# Shaping a nanobody against a thioredoxin domain

The target is a thioredoxin domain-containing protein from a legume of the 50 kb inversion clade. Its binding site is a largely nonpolar helical surface bordered by loops.

Target sequence: MEEKKELKKSKVIKIDSQKSWEHHISHATNKKYPVVVHFSAFWCVPSIVMNPFFQELASTYEDVLFLTLDVDEVKEIASKMEIKAMPTFLLLSGGTPMDKIVGANPDEIRKRIDHFVNSTHSYKSV

Starting nanobody: EVQLVESGGRLVRTGGSLRLSCAASGFTSDNAFVGWFRQAPGKEREVVAAIDLGLDLTWHADFVKGRFTISRDNAKNTVYLQMNSLKPEDTAVYYCAAEILPPEGGMSKYWGQGTQVTVSS

Structure prediction before any mutation:
Amino acid sequence: MEEKKELKKSKVIKIDSQKSWEHHISHATNKKYPVVVHFSAFWCVPSIVMNPFFQELASTYEDVLFLTLDVDEVKEIASKMEIKAMPTFLLLSGGTPMDKIVGANPDEIRKRIDHFVNSTHSYKSV
Amino acid sequence: EVQLVESGGRLVRTGGSLRLSCAASGFTSDNAFVGWFRQAPGKEREVVAAIDLGLDLTWHADFVKGRFTISRDNAKNTVYLQMNSLKPEDTAVYYCAAEILPPEGGMSKYWGQGTQVTVSS
Repeated sequence: MEEKKELKKSKVIKIDSQKSWEHHISHATNKKYPVVVHFSAFWCVPSIVMNPFFQELASTYEDVLFLTLDVDEVKEIASKMEIKAMPTFLLLSGGTPMDKIVGANPDEIRKRIDHFVNSTHSYKSV
Repeated sequence: EVQLVESGGRLVRTGGSLRLSCAASGFTSDNAFVGWFRQAPGKEREVVAAIDLGLDLTWHADFVKGRFTISRDNAKNTVYLQMNSLKPEDTAVYYCAAEILPPEGGMSKYWGQGTQVTVSS
């Protein structure tokens, strides 16, 4: 009965409501985890094709909370975060936006996430 | 000018196969994303498959996984949708769409006119 751990299981959490957003942001803030949010839409081909890449990132950075959402399902969140183009990746620390990456460039996204994690975080519980 | 022309849609029997083509002109494939969408009468348009032409990364919707495959031919600047094990539920107008990383900022999206696929019992 031993389950294989993490056989391509998604570590990306889908946000489909304001309540879920507030819950996860608050949790990450309390744990001092950096947060990366993928603002996507089903009509946006570049956003959709980034989904497997984002899941890979979530598996790579275990002390980072990875969230995804569809801007048409949660328009209030996208509006408040001033998301104006798709895809956008928002990097949060303590609930505060620290960087906003517009576009579907895996190398640029990985580089900026890596920099963010190493510079803002992130050392355990501080 | 960017133009997308779909072809290959026709009537096929359940269990049959069909390949759709999306011939593209007016841009290079290295910085473009192409998706196949479908819309049945009275239903909302839904994405079927997508490809990042620069990186050859592909995605397929769960409802077509294992049956449809998106691919491309760089020499012909053409994107394909191979459809196998077709079901009546696959009946729809199929559209290709291209999104291009523009020098001017903002994502430019272009649609073809669509090609009808009809799957009979």

On the target, V45, P46, I48 and V49 form the middle of the site, with W43, A104 and P106 nearby. Below, residues belong to the nanobody unless labelled as the target's, and numbering runs sequentially along each chain.

All structures and outcomes are computed rather than measured. Each mutant is built on and compared with the baseline, the best design so far.

## F33->H

F33, in CDR1, lies against target V45, P46, V49 and A104. Histidine here is predicted to impair binding severely. No reliable bound arrangement emerges, perhaps because the smaller, more polar ring suits this hydrophobic patch poorly. The starting design remains the baseline.

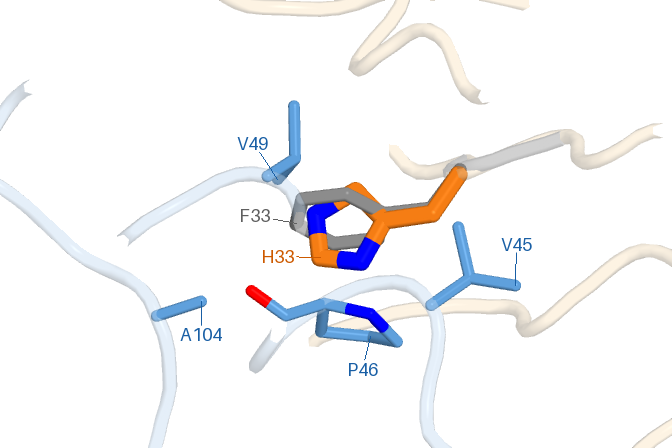
F33->H is overlaid on the baseline pose beside target V45, P46, V49 and A104, with the old side chain gray, the new one orange and target residues blue. These views use one predicted model apiece and draw its polar contacts as dashes; the description keeps to bonds found in a majority of the models.

## F33->R + I51->L + L57->I

F33 covers the same patch, while I51 and L57 in CDR2 only graze target V49. Together, the mutations are expected to reduce affinity greatly and are discarded. The mutant cannot be placed confidently on the target. A charged arginine against nonpolar residues is a plausible cause, but its effect is not isolated.

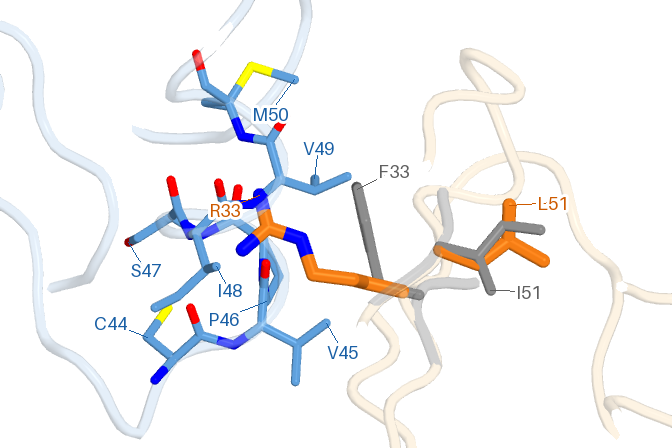
F33->R and I51->L are overlaid on the baseline pose near target V45, P46, I48 and V49.

## K109->Q

K109, in CDR3, hydrogen-bonds to the backbone of target W43. The mutation is predicted to be harmless, though without benefit. Glutamine makes the same bond, suggesting that the positive charge is dispensable. The baseline keeps lysine.

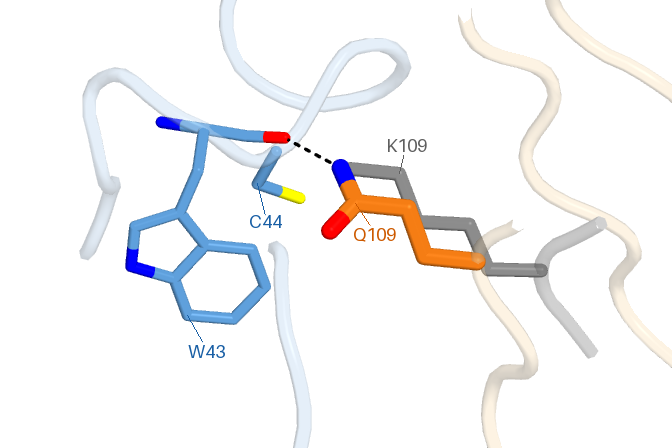
K109->Q is shown beside target W43 and C44.

## V34->S

V34, in CDR1, makes only glancing contact with target V45. Serine is expected to leave affinity about the same and is not adopted. Its contact is equally marginal, which probably explains the tolerance.

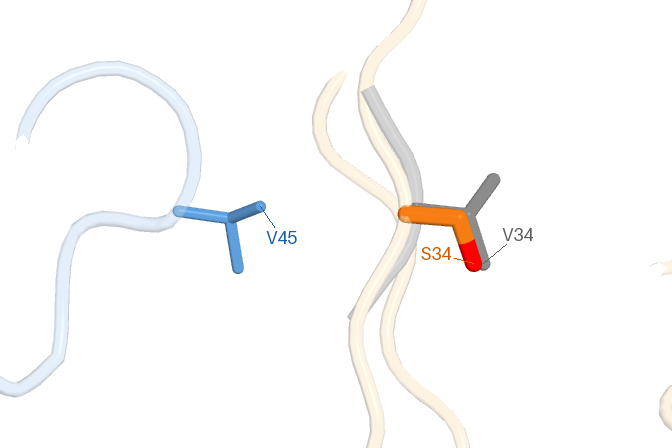
V34->S is shown near target V45.

## D52->S

D52, in CDR2, rests against target V49. The mutation is predicted to improve binding, and this mutant becomes the baseline. Serine only brushes target V49, while L101 gains contact with target P46. Removing a charge from beside a hydrophobic residue may lower the cost of shedding water on binding.

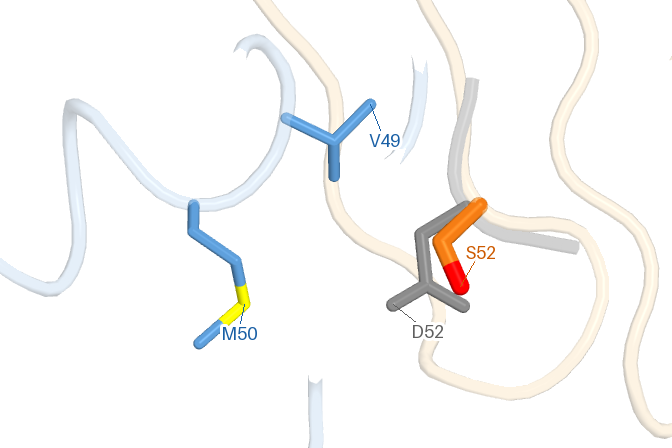
D52->S is shown with target V49 and M50.

## L53->S

L53, also in CDR2, has no consistent contact with the target. Serine is predicted to be helpful and is carried forward. It makes no steady contact either, but L57 now meets target F53 and W59 reaches target N51, while L101 loses target P46. The benefit may be indirect, arising from how the loop settles.

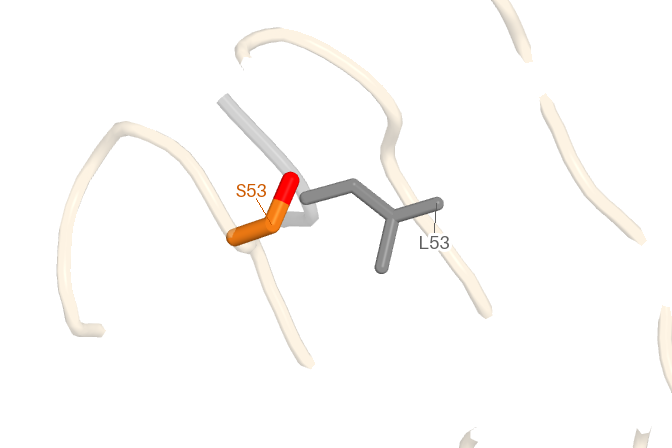
L53->S is shown with no target residue close enough to draw.

## I51->M + L55->I + K109->Q

I51 grazes target V49, L55 leans on target P106, and K109 bonds to the backbone of target W43. The combination is expected to enhance affinity, so all three mutations enter the baseline.

Each new residue keeps its predecessor's contact. Elsewhere, L57 takes over from A50 and S52 against target V49, and E99 loses its hydrogen bond to the backbone of target V45. Repacking of CDR2 may be responsible, but no single mutation can be credited.

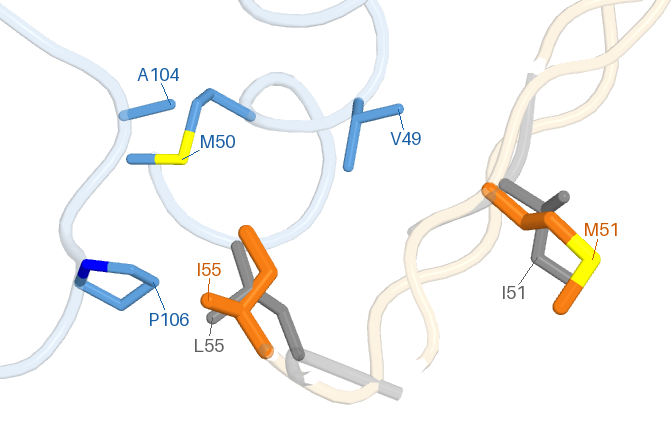
L55->I and I51->M are shown with target V49, M50, A104 and P106.

## F33->H on the current baseline

F33 still touches target V45, P46, V49 and A104. In this setting, histidine is predicted to diminish binding sharply. It holds target P46 and V49 but misses the others, and L57 slips off target V49. Aromatic character alone is apparently insufficient when the ring is small and polar. Phenylalanine stays.

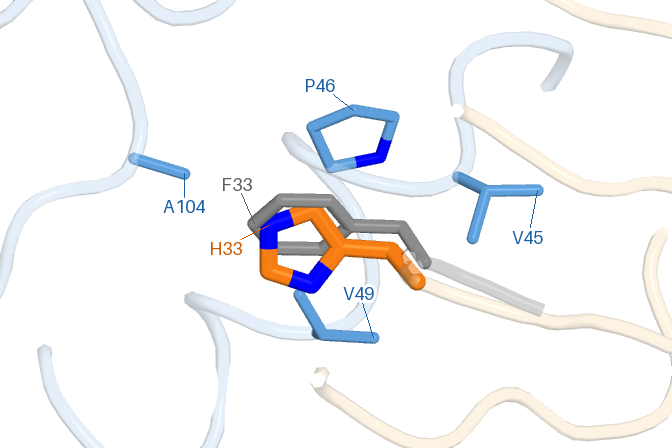
F33->H is shown against target V45, P46, V49 and A104.

## E99->A

E99, in CDR3, now lies against target P46 without its former hydrogen bond. Alanine is predicted to boost binding and joins the baseline. It preserves the contact, while L101 gains target P46 and M107 gains target C44 and P46. A carboxylate without a partner is costly to bury, so trimming it probably removes a penalty and lets its hydrophobic neighbors approach.

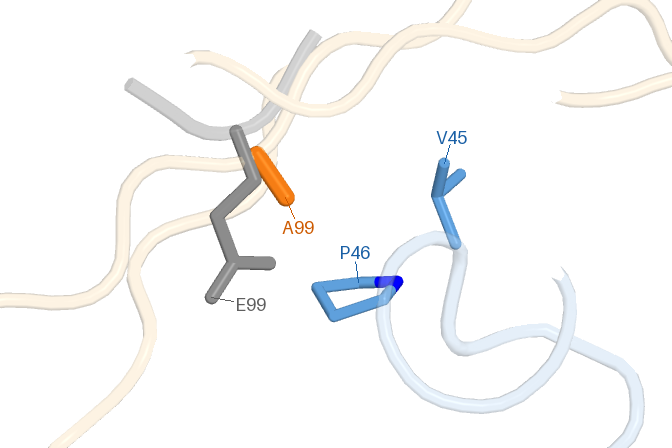
E99->A is shown beside target V45 and P46.

## L57->F + A97->L + Q109->S

L57 contacts target V49 and F53, and A97 skims target V45. Q109 rests on target V45 and hydrogen-bonds to the backbone of target W43 and V45. This set is predicted to be very harmful and is dropped. With no dependable bound structure, the cause is uncertain: the larger residues may crowd their surroundings, or serine may be too short to reach the target backbone.

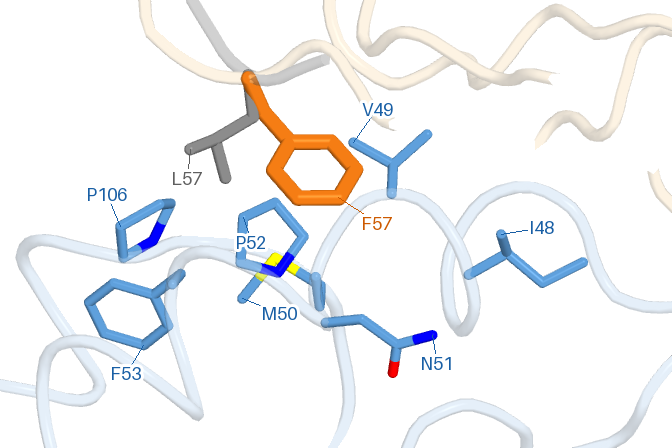
L57->F is overlaid on the baseline pose near target V49, P52, F53 and P106.

## M51->F

M51 has only a faint contact with target V49. Predicted binding is essentially unchanged with phenylalanine, so methionine stays. The ring engages that valine no more closely, suggesting that extra bulk here adds little to the interface.

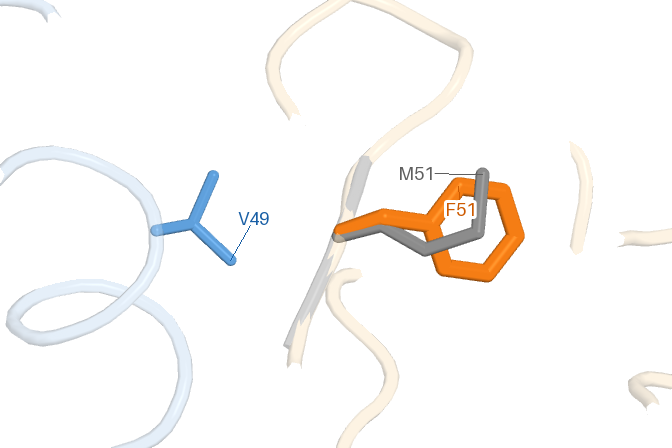
M51->F is shown near target V49.

## F33->I

In this baseline, F33 covers target P46, V49 and A104. Isoleucine is expected to reduce affinity and is not kept. It touches target V45, P46 and V49 but misses target A104. A50 gains target V49, whereas F37 loses target I48 and M107 loses target C44 and P46. Although hydrophobic, a branched side chain seems unable to span the patch as a broad, flat ring does.

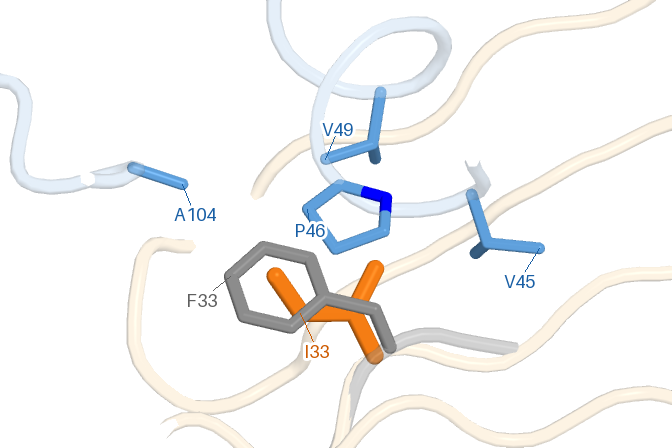
F33->I is shown with target V45, P46 and V49.

## W59->R

W59, in CDR2, stretches across target I48, N51 and P52. The mutation is predicted to impair binding greatly, and tryptophan is retained. Arginine reaches target I48 and P52 but loses target N51. It probably offers too little nonpolar surface while bringing a charge close to hydrophobic residues.

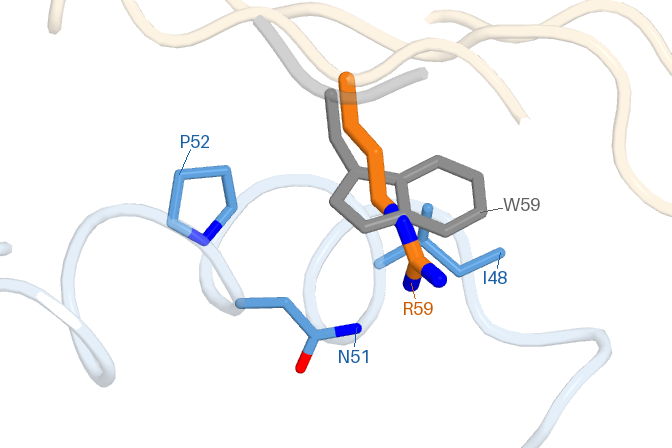
W59->R is shown against target I48, N51 and P52.

## Q109->W

Q109 hydrogen-bonds to the backbone of target W43 and V45 and also lies against that valine. Tryptophan is predicted to diminish binding heavily, so the baseline stands. The ring touches target W43, C44 and V45, but the hydrogen bonds disappear. F37 also loses target W43 and I48, and A50 loses target I48. The added bulk likely displaces neighbors without making up for the lost bonds.

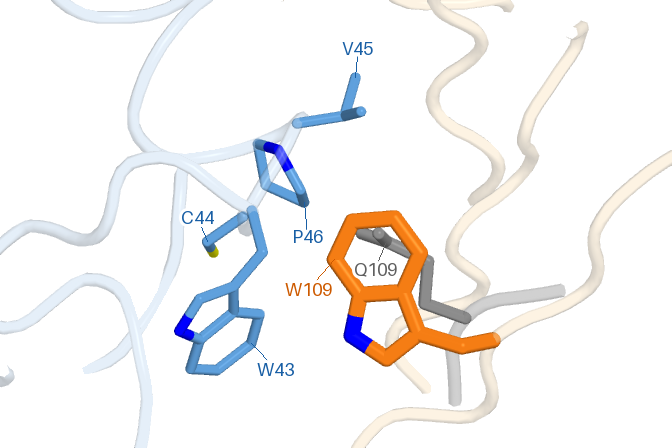
Q109->W is shown beside target W43, C44, V45 and P46.

## L101->I

L101, in CDR3, contacts target P46 and A104. Its isomer is expected to leave affinity much as it is, and leucine stays. Isoleucine holds only target P46, and M107 loses target C44 and P46. The contacts do not explain why these losses are tolerated.

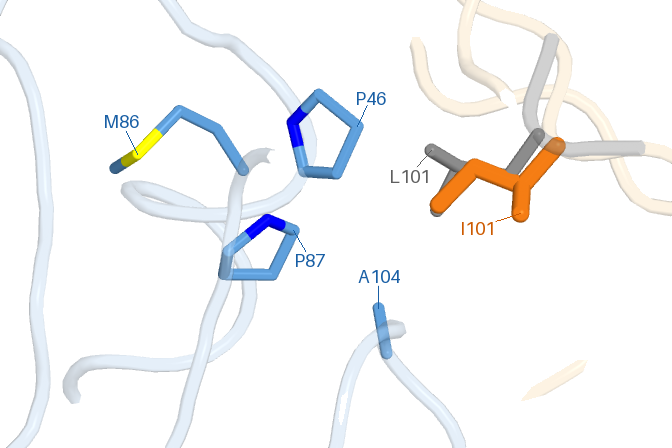
L101->I is shown with target P46, M86, P87 and A104.

## The resulting design

The best design carries I51->M + D52->S + L53->S + L55->I + E99->A + K109->Q. Together, these mutations are expected to enhance affinity greatly over the start, and the interface is modelled with confidence.

Final sequence: EVQLVESGGRLVRTGGSLRLSCAASGFTSDNAFVGWFRQAPGKEREVVAAMSSGIDLTWHADFVKGRFTISRDNAKNTVYLQMNSLKPEDTAVYYCAAAILPPEGGMSQYWGQGTQVTVSS

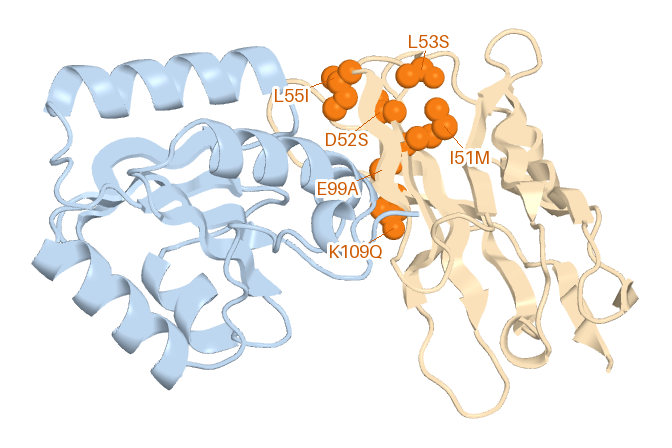
The final complex shows the target in pale blue and the nanobody in pale orange, with mutated side chains as orange spheres.

## What this target wants from a binder

The predictions favor broad hydrophobic coverage built around aromatic side chains: phenylalanine at 33 over target P46, V49 and A104, and tryptophan at 59 over target I48, N51 and P52. Nonpolar neighbors complete the surface, with F37, V47 and A50 on target I48, I55 on target P106, L57 on target V49 and F53, and L101 and M107 on target P46.

They also favor a long polar side chain at 109, such as glutamine or lysine, that can hydrogen-bond to the target backbone around W43. Small, uncharged residues are preferred to the original acids at 52 and 99, and serine to leucine at 53. The choices to avoid, on these predictions, are a polar or smaller side chain at 33, arginine at 59, and a bulky ring at 109 that trades hydrogen bonds for packing.